# Mutating an antibody Fv against the DsbD N-terminal domain

The target is a thiol:disulfide interchange protein DsbD N-terminal domain-containing protein from Betaproteobacteria.

Target sequence: MKRLFTLLVVCCFSQAGANNLSNSNAEAFYRLSGKLIERNKLVLTYNIDHCCYIYKRSLSFNSLVAGAEISNVIFPTALQHKDEFFGDVEVYRGKLVIKMDVEISQAHQKLGALKLAAKHQGCSDEGICFLPEDNILSFSFLPGLD

Starting heavy and light chains, each numbered sequentially: VH: EVQLVESGGGLVQPKGSLKLSCAASGFNFEVVYMNWVRQAPGKGLEWVARIRTKDQNYVTYYADSVKDRFTISRDDSQSMLYLQMNNLKTEDTAMYYCVRSGKAYWGQGTSVTVSS VL: DIQMTQSPASLSASVGETVTITCRASGNIRIWLAWFQQKQGKSPQLLVYNTNNLQDGVPSRFSGSGSGTQYSLKINSLQPEDFGSYYCQHYYSDRLTFGGGTKLEIK

Predicted starting complex, target first:
Amino acid sequence: MKRLFTLLVVCCFSQAGANNLSNSNAEAFYRLSGKLIERNKLVLTYNIDHCCYIYKRSLSFNSLVAGAEISNVIFPTALQHKDEFFGDVEVYRGKLVIKMDVEISQAHQKLGALKLAAKHQGCSDEGICFLPEDNILSFSFLPGLD
Amino acid sequence: EVQLVESGGGLVQPKGSLKLSCAASGFNFEVVYMNWVRQAPGKGLEWVARIRTKDQNYVTYYADSVKDRFTISRDDSQSMLYLQMNNLKTEDTAMYYCVRSGKAYWGQGTSVTVSS
Amino acid sequence: DIQMTQSPASLSASVGETVTITCRASGNIRIWLAWFQQKQGKSPQLLVYNTNNLQDGVPSRFSGSGSGTQYSLKINSLQPEDFGSYYCQHYYSDRLTFGGGTKLEIK
Repeated sequence: MKRLFTLLVVCCFSQAGANNLSNSNAEAFYRLSGKLIERNKLVLTYNIDHCCYIYKRSLSFNSLVAGAEISNVIFPTALQHKDEFFGDVEVYRGKLVIKMDVEISQAHQKLGALKLAAKHQGCSDEGICFLPEDNILSFSFLPGLD
Repeated sequence: EVQLVESGGGLVQPKGSLKLSCAASGFNFEVVYMNWVRQAPGKGLEWVARIRTKDQNYVTYYADSVKDRFTISRDDSQSMLYLQMNNLKTEDTAMYYCVRSGKAYWGQGTSVTVSS
Repeated sequence: DIQMTQSPASLSASVGETVTITCRASGNIRIWLAWFQQKQGKSPQLLVYNTNNLQDGVPSRFSGSGSGTQYSLKINSLQPEDFGSYYCQHYYSDRLTFGGGTKLEIK
């Protein structure tokens, strides 16, 4: 995808928080962004290239910060698909929006940052699959005024 | 082992018709995009047509040089790929290959000669 | 449609030499690029897919690289069985195209 989409990802994450440091050609086909709302709701968006799809079963999200917990992950309805790698699977294409709850301890709210590990695996419609990828997203929010 | 075996080639006059077949084995044919590629004598490779899978509504694509004259089709129950060639021209003379997508495998080819 | 410009069209080299063949795409094909080898009188065979992944059974002296619009196939320590024709091909979109080919001949 174009540089414009990369810039949009950075803008959505409040700058240094948008982190696409995973290194692979898969990153260009699966662009992940996120938005932390009111310090308790996280909305993740995968923009999936037209070539490609993500396996629902491959998606997982973990906090990398000891004072933050992820829960209540809500996945949209998936598409049915059959491929040569896993047979009958559930997949996502295009824009995938995933919502979840975040509980951030008072100490971490004071630090103003949250880091998240997001895992995915996908394949091209050409019939070639990528290795599983880990993405690290950083979310900056203003610390509480004391 | 993946095998693709083409057949149906031969000598045909200009404006004639010919139907090529490709028998596939050794992989799950119904979930793989399939292609025809040709090679004129002494020349390079030219993609001819593609057909997607059932999940993708069997959508087809054609090179401009063959569009409206050639029809690609597939029979997933028999693992067969076809190429119906109508209104043939001398420039259609080539070795025709059946090629699967993904990690590509090629058949041995079937020869088509369009000559008066 | 994306055009593939392959160079050189022919190349002479001795056994033991290292050679590089290049392909340039007229538009960004990301990583969706394969290399094929075709020996005289035979069907093409896949060497490299997704830019740099070797097909099973292909010797490690073959390597692919590139991104965006520029791609290369490198053959280290040429062997007698490596002589023949080589083609790049993109599969970024359904309307595929091949490079014009490179004939690799023994010097």

The structures and outcomes described here are a model's predictions and have not been verified by experiment.

## Heavy R52P

Heavy R52, in CDR-H2, makes no consistent target contact. Replacing it with proline sharply reduces predicted binding. The variant cannot be placed reliably on the target, perhaps because proline distorts the loop by restricting its backbone.

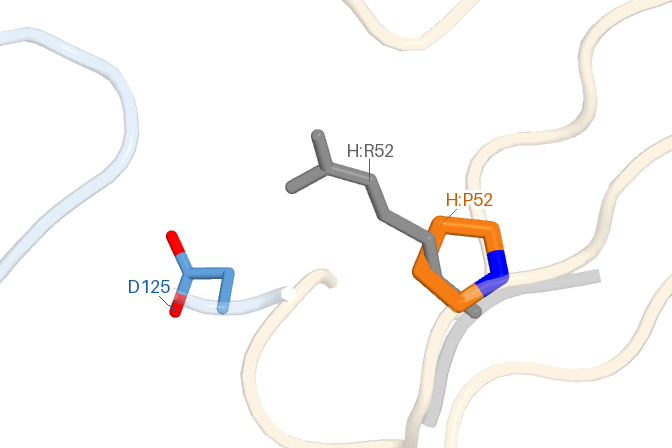
Heavy R52P near target D125, with the old side chain gray, the new one orange and target residues blue. Dashes in these pictures mark polar contacts in a single prediction; the description keeps to bonds found in a majority of the models.

## Heavy D55S

Heavy D55, also in CDR-H2, hydrogen-bonds to target H81 and the backbone of K82. The D55S variant is predicted to bind more weakly than the parent sequence. Its position on the target is uncertain; short, uncharged serine probably cannot reproduce the carboxylate's bonds.

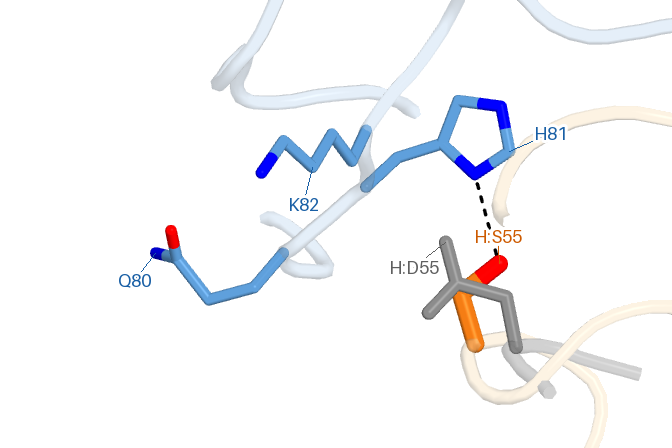
Heavy D55S with target Q80, H81 and K82.

## Heavy V32T, heavy D55Y and light R30I

Heavy V32 grazes target E84, and heavy D55 bonds to H81 and K82. Light R30, in CDR-L1, pairs with target D49, hydrogen-bonds to the A28 backbone and rests against F29. For the three mutations together, predicted binding is much lower. No dependable complex emerges. Removing polar anchors from both chains is a plausible cause, but the individual effects cannot be separated.

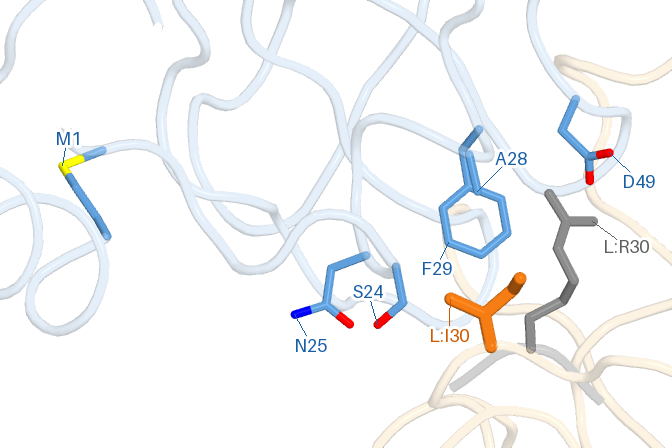
Light R30I with target A28, F29 and D49.

## Light N50M

Consider N50M in light CDR-L2, where the asparagine lies against target I128. Predicted affinity is raised, and the variant becomes the parent sequence. Methionine reaches target F29 as well as I128, and its flexible, nonpolar chain probably suits this hydrophobic patch better than an amide. Light W32 also gains contact with target E126, although light D94 now sits near that like charge.

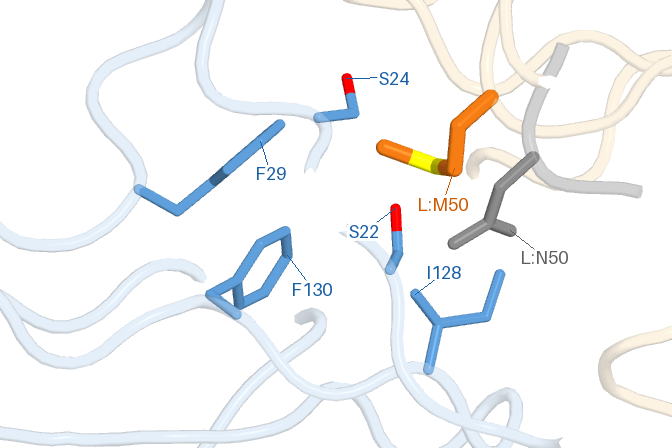
Light N50M with target F29, I128 and F130.

## Heavy E30W

Heavy E30, in CDR-H1, forms a salt bridge with target K82. Variant E30W has lower predicted affinity than the parent sequence. Tryptophan still lies against the lysine, but that contact apparently does not repay the lost charge pair.

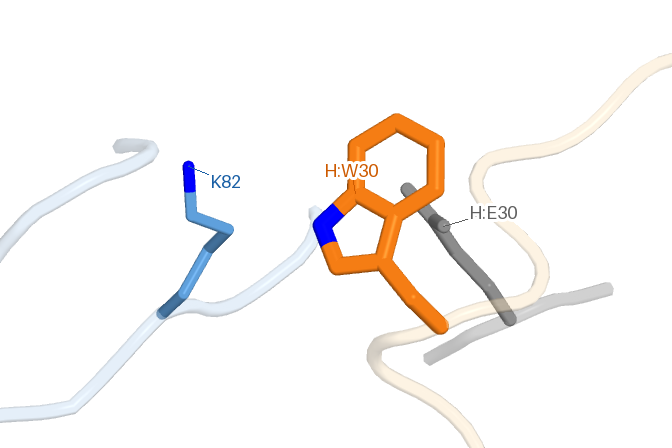
Heavy E30W with target K82.

## Heavy R50A, light I31L and light Y91M

Heavy R50 forms a salt bridge with target E126. Light I31 touches target E27 and F29, and light Y91 touches E126 and I128. Mutating all three greatly reduces predicted binding and leaves the binding arrangement unresolved. Losing the positive partner of E126 is a reasonable suspect, though this trial does not isolate it.

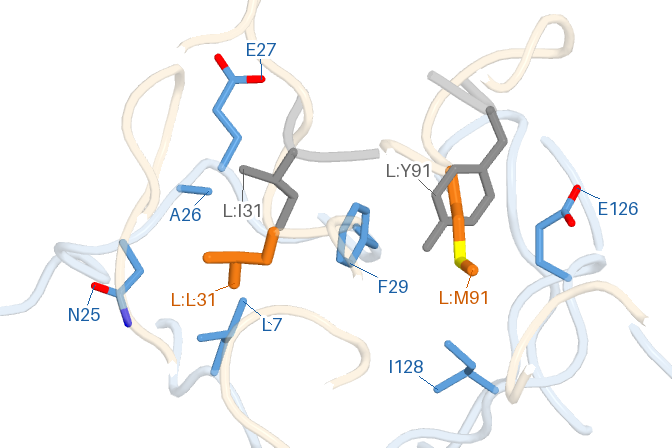
Light I31L and Y91M with target E27, F29, E126 and I128.

## Light W32F

Light W32, in CDR-L1, sits against target F29, C51, S124, E126 and F130. The W32F variant is predicted to be a much stronger binder and becomes the parent sequence. Phenylalanine keeps all these contacts except F130, while light Y92 now meets target D49 and hydrogen-bonds to it. The smaller ring may let the neighboring loops settle more snugly.

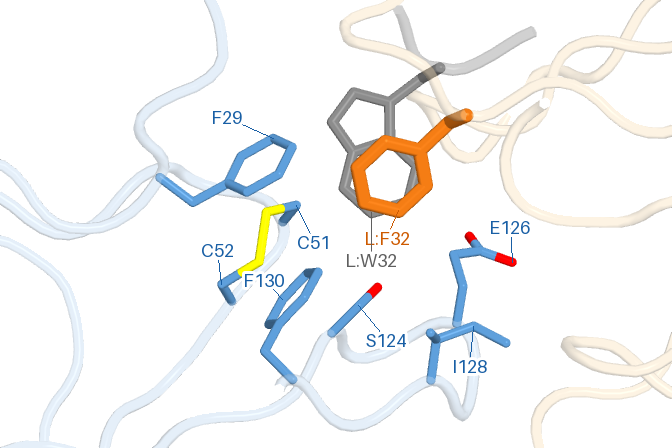
Light W32F with target F29, C51, S124, E126 and F130.

## Light R30A

Light R30 now forms salt bridges with target E27 and D49, alongside its contacts with A28 and F29. For R30A, predicted binding is lower. Alanine retains only the F29 contact, suggesting that this acidic region needs a long, positively charged partner.

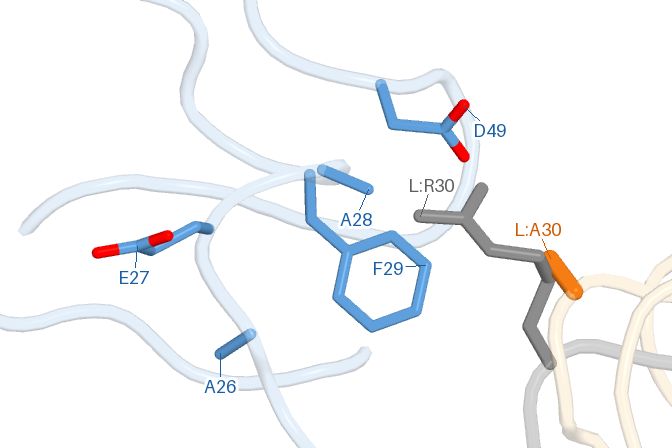
Light R30A with target E27, A28, F29 and D49.

## Heavy V31L

Consider V31L in heavy CDR-H1, where valine nestles against target K82, D83 and E84. Predicted affinity is lowered. Leucine touches the same residues, but the adjacent salt bridge from heavy E30 to target K82 disappears. The extra bulk may push that pair apart.

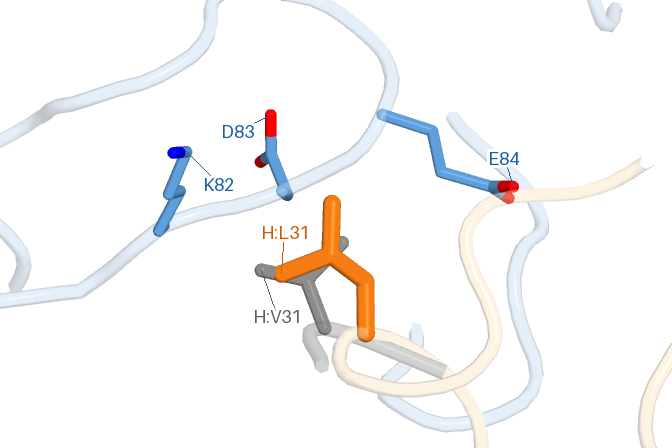
Heavy V31L with target K82, D83 and E84.

## Light I31L

Light I31 lies against target E27. Variant I31L, tested alone, has predicted affinity similar to that of the parent sequence, which is retained. Leucine makes the same contact, so branching seems to matter little here. This hints that the earlier loss with this mutation came from heavy R50A, light Y91M or the combination.

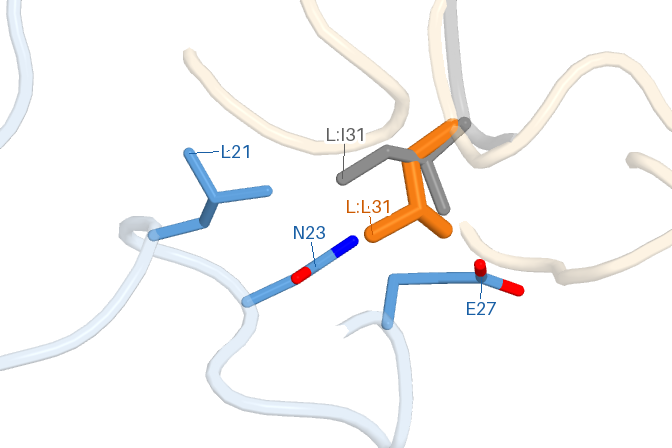
Light I31L near target E27, with the parent overlaid on the variant's pose.

## Light F32Y

Light F32 contacts target F29, C51, S124 and E126. Adding a hydroxyl through F32Y sharply reduces predicted binding, and the model finds no trustworthy placement. Since even tryptophan is accommodated, size alone is an unlikely explanation. A polar group at the ring's tip may clash or be buried without a partner.

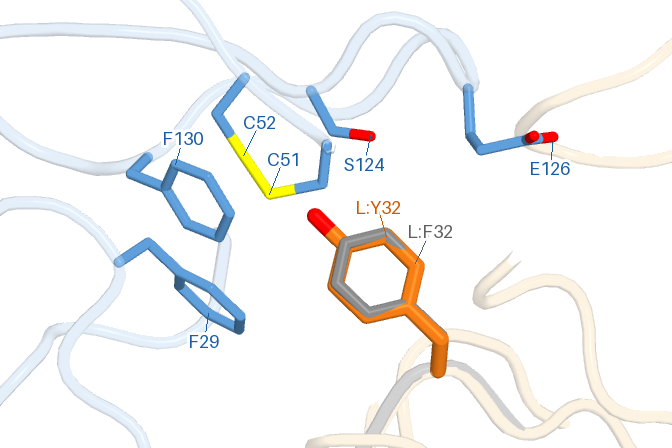
Light F32Y with target F29, C51, S124 and E126, the variant overlaid on the parent's pose.

## Heavy D55L

Heavy D55 lies against target H81 and hydrogen-bonds to it and to the K82 backbone. The D55L variant is predicted to be a weaker binder than the parent sequence. Leucine touches both residues but bonds to neither, and light Y92 loses its close fit against target D49. Heavy N28 and R100 gain polar contacts with target E84, apparently without compensating. As with serine, the missing carboxylate is the likely cause.

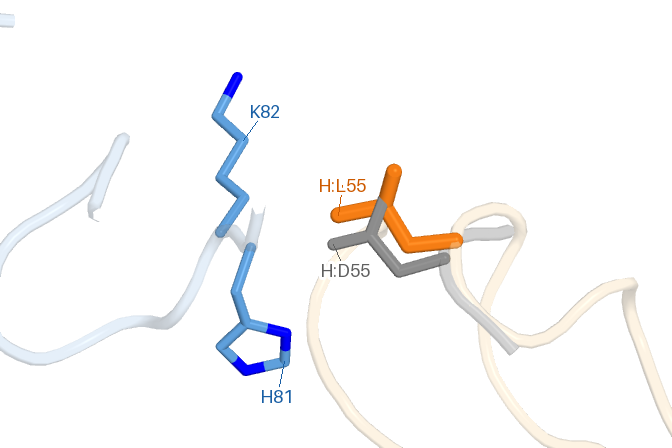
Heavy D55L with target H81 and K82, the parent overlaid on the variant's pose.

## Heavy K103W

Heavy K103, in CDR-H3, only brushes target I128. For K103W, predicted binding is about steady, and the parent sequence stays. The antibody shifts, tryptophan skims target E126, and heavy R100 gains a salt bridge with E84. Neither side chain at position 103 engages much, which may explain the tolerance.

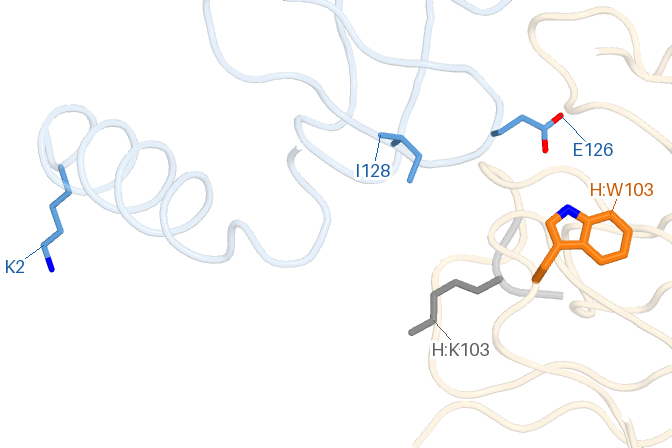
Heavy K103W with target E126 and I128.

## Heavy Y33L, light Y91S and light L96W

Consider these three mutations together. Heavy Y33 rests on target D125; in light CDR-L3, Y91 touches target E126 and L96 has no regular contact. Predicted affinity is raised, and all three enter the parent sequence.

Heavy L33 lightly touches target D125 and E126, while light S91 contacts E126 and light W96 grazes it. Heavy R52 gains a salt bridge with D125, heavy S101 meets E126, and light D94 no longer crowds that glutamate. Redistributing bulk may seat the acidic loop better, but no single mutation can be credited.

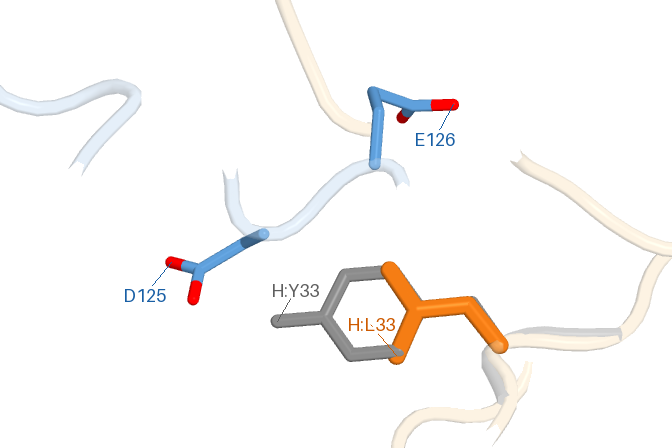
Heavy Y33L with target D125 and E126, the parent overlaid on the variant's pose.

## Light S91P

Light S91 lies against target E126. Variant S91P has lower predicted affinity than the parent sequence. Proline keeps that contact, but heavy S101 loses E126, and light R30 and I31 lose a backbone hydrogen bond and a close contact, respectively, with target E27. A constrained CDR-L3 backbone may disturb the surrounding loops.

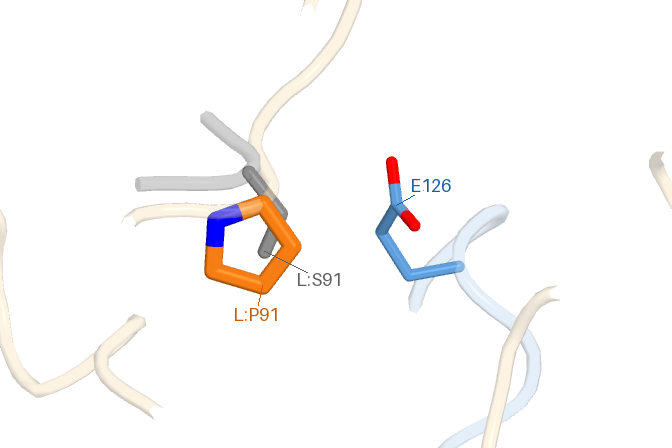
Light S91P with target E126.

## Heavy L33F

Heavy L33 sits at the fringe of target D125 and E126. The L33F mutation leaves predicted binding essentially as it was and is not carried forward. Phenylalanine presses against D125 and heavy K103 reaches target N19, but heavy R52 loses its salt bridge with D125. These changes may roughly cancel.

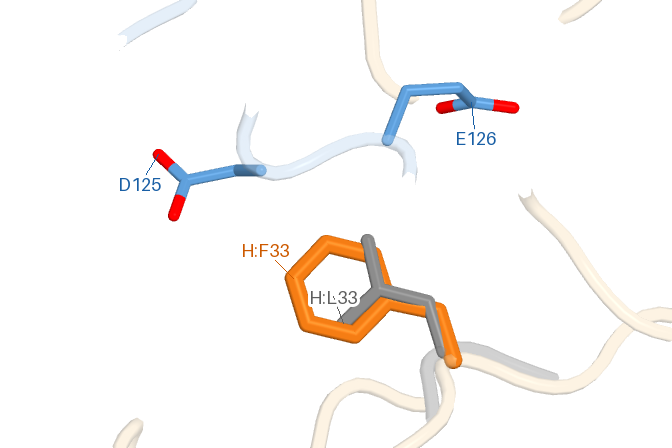
Heavy L33F with target D125 and E126.

## The resulting design

The best design carries heavy Y33L and light W32F, N50M, Y91S and L96W. It is predicted to bind far better than the starting antibody, with a confidently modelled interface.

Final sequences: VH: EVQLVESGGGLVQPKGSLKLSCAASGFNFEVVLMNWVRQAPGKGLEWVARIRTKDQNYVTYYADSVKDRFTISRDDSQSMLYLQMNNLKTEDTAMYYCVRSGKAYWGQGTSVTVSS VL: DIQMTQSPASLSASVGETVTITCRASGNIRIFLAWFQQKQGKSPQLLVYMTNNLQDGVPSRFSGSGSGTQYSLKINSLQPEDFGSYYCQHSYSDRWTFGGGTKLEIK

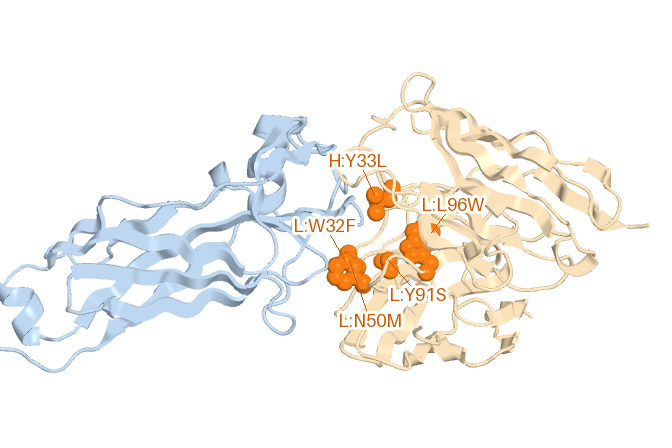
The final complex, with the target pale blue, the antibody pale orange and mutated side chains as orange spheres.

## What the target wants from a binder

The predictions favor complementary charges around a hydrophobic patch. On that patch, they favor phenylalanine at light 32, against target F29 and C51, and methionine at light 50, against I128 and F130. Beside it, light R30 pairs with target E27 and D49, and light Y92 hydrogen-bonds to D49 and H50.

Target K82 is best served by acidic residues at heavy 30 and 55, with a compact valine at heavy 31. Heavy arginines 50, 52 and 100 meet target E126, D125 and E84, respectively, and the heavy G102 backbone also bonds to E126. Heavy L33 with light S91 and W96 is favored as a set around this glutamate. Light 31, heavy 33 and heavy 103 each tolerate the single substitution tested.

The predictions argue against trading charged anchors for neutral side chains, enlarging heavy 31, adding a hydroxyl to the ring at light 32, and placing proline at heavy 52 or light 91.